# Fitting a minibinder to an SsgA family regulator

A protein surface made of strands and loops, with nonpolar side chains interspersed among acids and bases, poses a double problem. A binder must cover the nonpolar groups while leaving the charged ones either a partner or access to water. Here that surface belongs to an SsgA family sporulation and cell division regulator from Actinomycetes, and the binder is an 85-residue miniprotein.

Target sequence: MEAEYYSAVSEDGDRIEDPSEDALFMMIGDLDGTDNTFLAVRPAGGASGWSVSVTLLDGGRFEVVRRDTARDEHEVTVSASPNDIARELTIWLAARDTGAR

Starting binder: NNYNYELKIIHAVKIPKGIVAQVYIKIGEDEYDIFIVLSKEGELDGVHLDDDLSEKSKEQIYEIVEDNFDIIASKIIDYEYKRNQ

Nothing here is measured in an assay: every structure and every effect on binding is a model's prediction. Each mutant is built on, and compared with, the best design so far, called the current lead. Changes are always made in the binder.

## 1. Mutant H48R + D51N

Within the binder, the H48R + D51N changes greatly decrease predicted affinity. His48, on the fourth strand, rests against the target's Phe38, whereas arginine only grazes Phe38, Glu11 and Arg42. Loop position 51 hardly reaches target Arg15 as either residue. Contacts with target Ser48 and Gly46 also disappear. Losing the ring contact is a plausible cause, but the two changes cannot be separated. The starting design remains the lead.

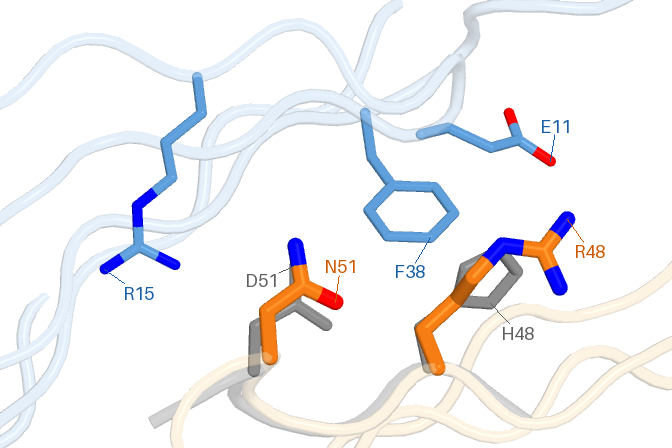
H48R + D51N near target Glu11, Arg15 and Phe38, with old side chains in gray, new ones in orange and target residues in blue. Throughout, dashed lines are the polar contacts of just the one model drawn; the description keeps to bonds found in a majority of the models.

## 2. Mutant V20L

V20L yields a binder predicted to grip the target far more firmly than the current lead. Valine on the second strand meets target Phe38, while the longer leucine also reaches Thr55. Fuller coverage of this nonpolar patch probably outweighs the loss of a backbone hydrogen bond to target His74 and of binder Val37's contact with Phe38. This mutant becomes the lead.

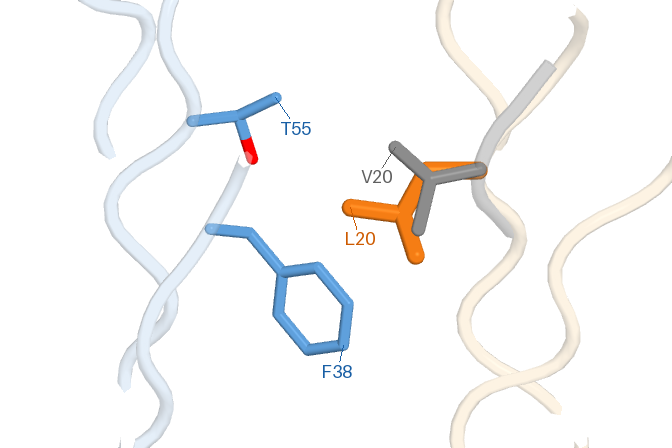
V20L beside target Phe38 and Thr55.

## 3. Mutant N1S

N1S improves predicted affinity for the target. Neither asparagine nor serine at the binder's N-terminus makes a lasting contact with the target, so the interface does not explain the gain. Ser1 joins Leu20 in the current lead.

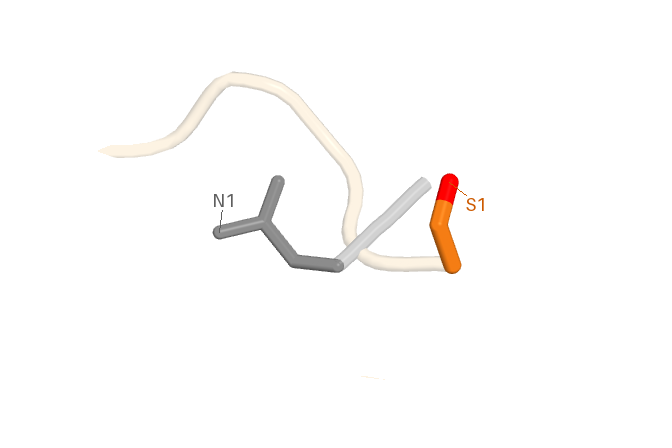
N1S, with no target residue close enough to draw.

## 4. Mutant Y24Q

Under Y24Q, modelled affinity holds about steady. Tyr24, on the second strand, only brushes the target's Arg67, and glutamine does the same. The aromatic ring apparently contributes little to this interface. The lead is unchanged.

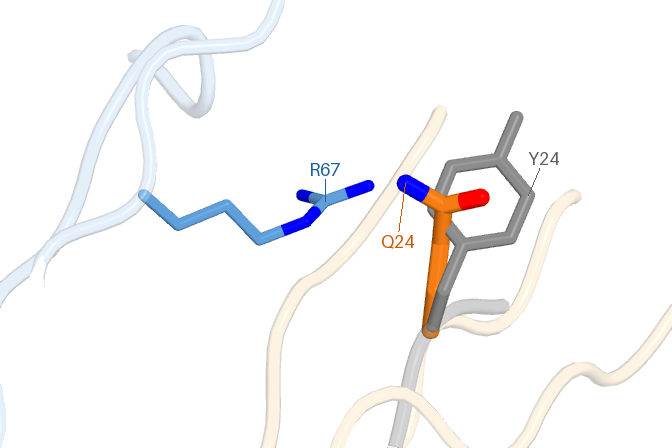
Y24Q near target Arg67.

## 5. Mutant H48E

The H48E change sharply decreases the binder's predicted affinity. In the current lead, histidine lies against target Glu11 and Phe38; glutamate retains only Phe38. A carboxylate is probably unwelcome between an acid and an aromatic ring. Elsewhere, binder Asp51 loses its salt bridge to target Arg15, and binder Pro16 leaves target Leu57 and Asp58. His48 stays.

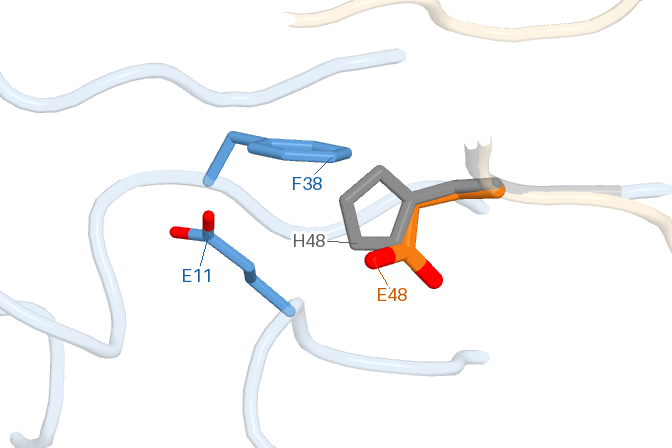
H48E beside target Glu11 and Phe38.

## 6. Mutant L20V + H48F

L20V + H48F gives a binder expected to hold the target far less firmly than the current lead. Restoring valine surrenders the contact with target Thr55 from position 20, while phenylalanine at 48 still meets target Glu11 and Phe38. Given the earlier benefit of leucine, the reversal could account for much of the decline, so phenylalanine cannot be judged separately. Neither change is kept.

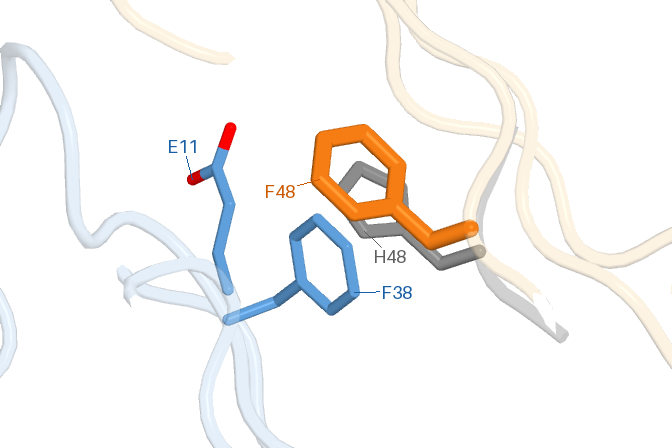
The H48F change beside target Glu11 and Phe38.

## 7. Mutant H11N

H11N weakens predicted affinity. His11, on the first strand, hydrogen-bonds to the target's Glu63 and lies against its Val65 and Val76. Asparagine preserves the hydrogen bond but leaves both valines. This suggests that the imidazole is useful for its flat surface as well as its polarity. The lead retains histidine.

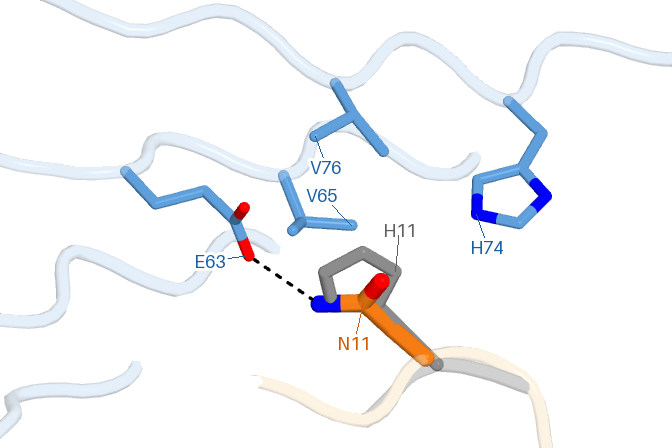
H11N among target Glu63, Val65, His74 and Val76.

## 8. Mutant Y24L

With Y24L, computed affinity stays about level. Leucine, like tyrosine, is at the margin of target Arg67. Hydrogen bonds appear elsewhere, including one from the binder's His48 backbone to target Arg42, without a net benefit. Position 24 thus seems to accept aromatic, polar and aliphatic residues alike. Tyrosine remains.

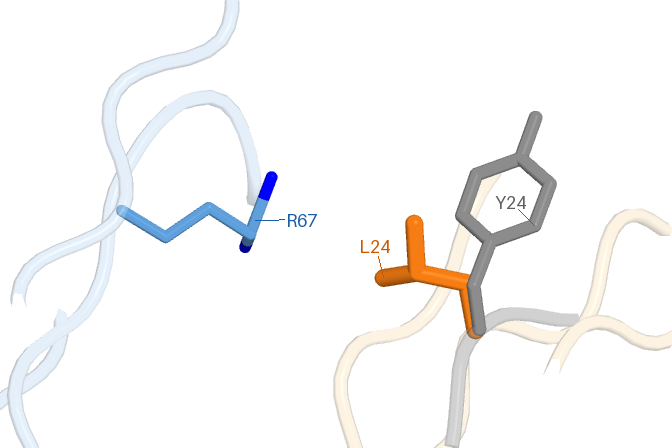
Y24L near target Arg67.

## 9. Mutant I10Q

The I10Q change leaves the binder's predicted affinity essentially unaltered. Ile10, on the first strand, leans against target Arg67, whereas glutamine only skims Arg67 and His74. The isoleucine contact appears to be dispensable, but replacing it brings no advantage, and the lead stands.

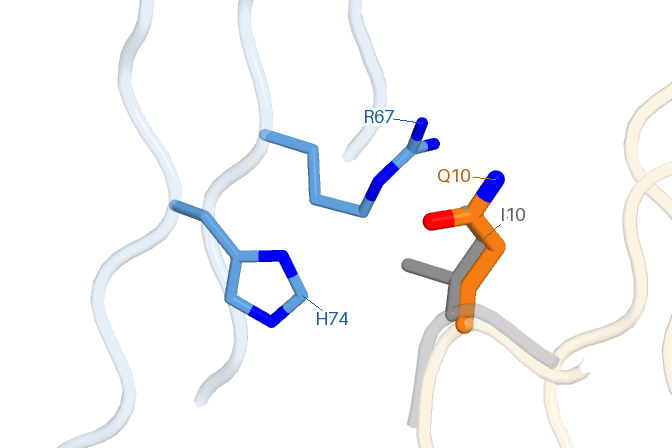
I10Q near target Arg67 and His74.

## 10. Mutant D33E + L49W

D33E + L49W produces a binder predicted to grip less firmly than the current lead. On the third strand, glutamate keeps Asp33's salt bridge to target Arg67 but loses the backbone hydrogen bond to target Arg42. Tryptophan at loop position 49 gets no better purchase on Arg42 than leucine. Binder Phe35 also parts from Arg42, and binder Asp52 from target Gly45. Either larger side chain might disturb the local fit, and both are dropped.

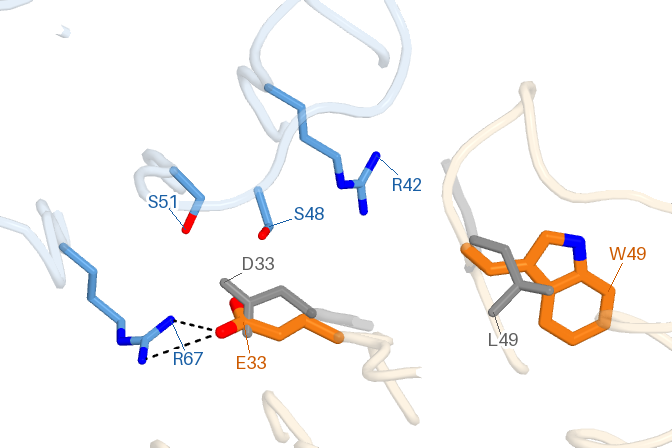
D33E + L49W near target Arg42, Ser48, Ser51 and Arg67.

## 11. Mutant F35L

F35L lowers modelled affinity. From the third strand, Phe35 spans the target's Phe38, Ala40, Arg42 and Ser53, while leucine reaches only Phe38. Although binder Val37 regains contact with Phe38, the smaller side chain evidently cannot replace the broad ring. Phe35 is retained.

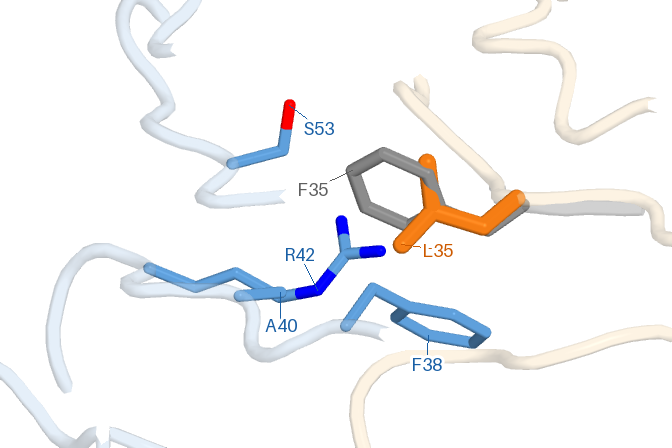
F35L facing target Phe38, Ala40, Arg42 and Ser53.

## 12. Mutant R83Q

Under R83Q, predicted affinity scarcely moves. Arg83, on the binder's helix, forms a salt bridge with target Glu63, and glutamine makes no persistent contact. An ion pair can be worth little when water solvates the separate charges nearly as well, which may be the case here. The lead keeps arginine.

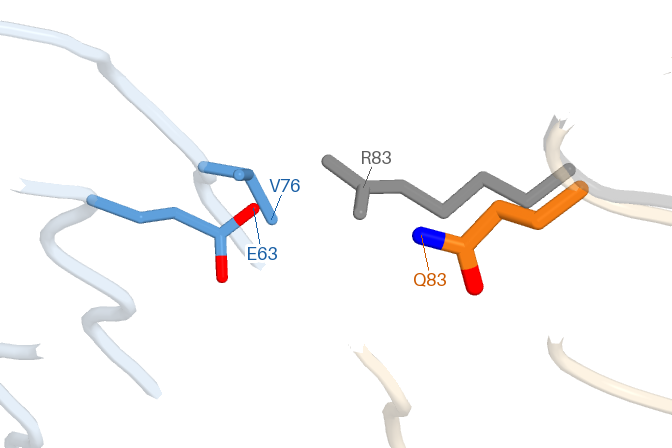
R83Q near target Glu63 and Val76.

## 13. Mutant I34E + L49V

Within the binder, the I34E + L49V changes increase predicted affinity. Ile34, on the third strand, hardly meets target Arg42, but glutamate forms a salt bridge with it. Valine at 49 remains as peripheral as leucine, and the binder's His48 backbone gains a hydrogen bond to Arg42. The new charge pair is an attractive explanation, although neither change is tested alone. Both enter the lead.

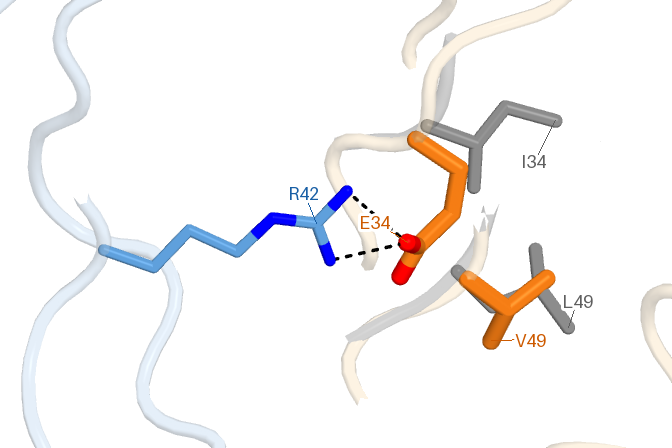
I34E + L49V beside target Arg42.

## 14. Mutant E31D

E31D yields a binder expected to grip about as firmly as the current lead. Either acid at this third-strand position makes only glancing contact with target Ser48, so shortening the side chain has little to disrupt. Glu31 stays.

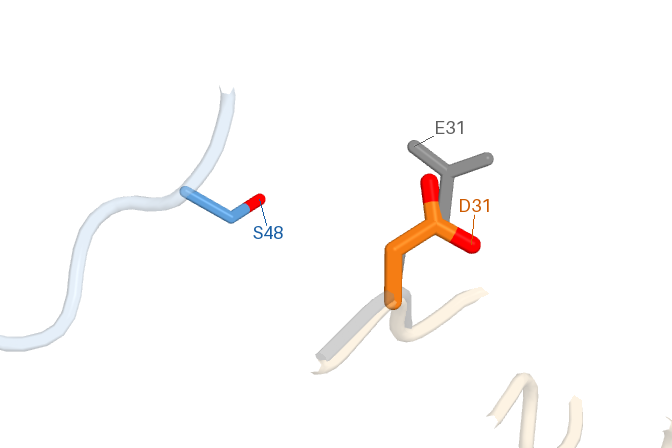
E31D near target Ser48.

## 15. Mutant D50W

D50W weakens computed affinity. Asp50, in a binder loop, lies against target Arg42. Tryptophan keeps that contact and extends to target Ser7 and Val9, but the hydrogen bond from the His48 backbone to Arg42 is lost. The added surface may not repay the removal of an acid beside arginine, or the bulk may displace the loop. The lead is unchanged.

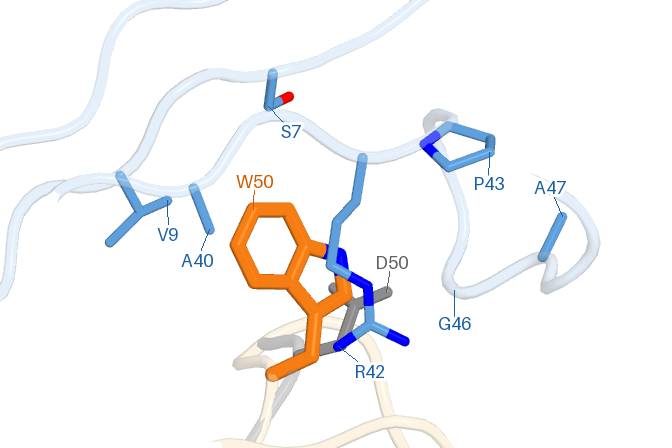
D50W among target Ser7, Val9, Ala40, Arg42, Pro43, Gly46 and Ala47.

## 16. Mutant Q22Y

Under Q22Y, predicted affinity goes down. Gln22, on the second strand, hydrogen-bonds to target Ser51. Tyrosine does so too, adds bonds to the backbone of Ser51 and Val52, and presses against Ser53, Val65 and Arg67. However, binder Pro16 loses target Leu57 and Asp58, and binder Lys17 loses its hydrogen bond to target Thr34. The larger ring may improve its own fit while prying that loop away. Gln22 is kept.

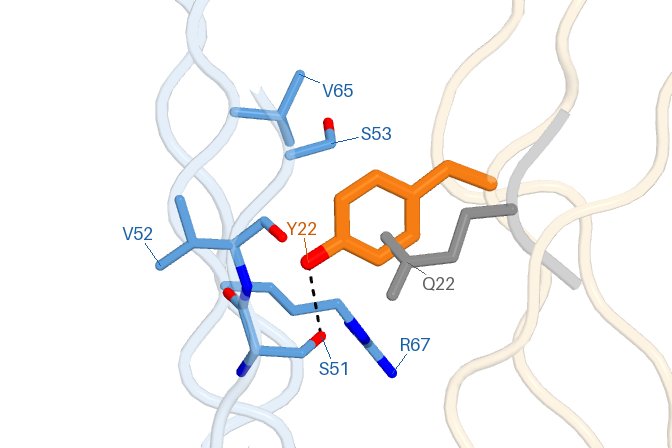
Q22Y among target Ser51, Val52, Ser53, Val65 and Arg67.

## What this target asks of a binder

The best design is mutant 13, which carries N1S + V20L + I34E + L49V. Its interface is modelled with confidence, and its predicted binding is far better than that of the starting design.

Final binder: SNYNYELKIIHAVKIPKGILAQVYIKIGEDEYDEFIVLSKEGELDGVHVDDDLSEKSKEQIYEIVEDNFDIIASKIIDYEYKRNQ

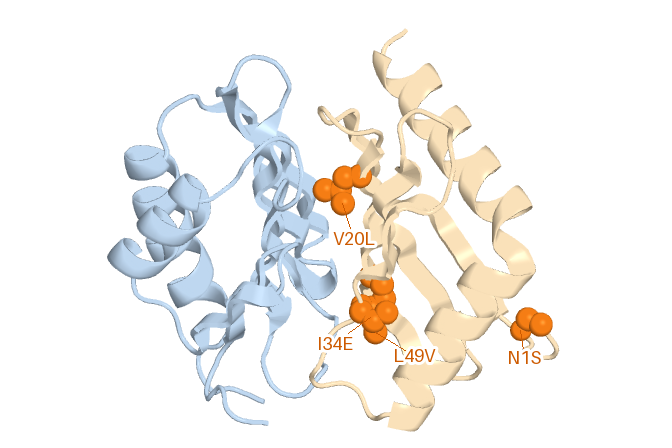
The final complex, with the target in pale blue, the binder in pale orange and side chains that differ from the start as orange spheres.

The predictions favor covering target Phe38 and its neighbors with well-fitted side chains: leucine at binder position 20 to reach Thr55, a broad phenylalanine ring at 35, and histidine at 48 beside Glu11. Histidine at binder position 11 supplies both a hydrogen bond to target Glu63 and a surface for Val65 and Val76, and glutamine at 22 suits target Ser51.

Around these, the favored design sets acids against the target's arginines: Asp33 with Arg67, Asp52 with Arg15, and Glu34 and Asp50 by Arg42, although the benefit of Glu34 is seen only together with Val49. Binder positions 10, 24, 31 and 83 tolerate the replacements tried, and the gain from Ser1 is unexplained.

The predictions argue against smaller side chains at 11, 20 and 35, and against an acid at 48, where arginine and phenylalanine also appear only in poorer double mutants. They likewise disfavor tyrosine at 22 and tryptophan at 50, where additional local contacts come at the expense of existing ones.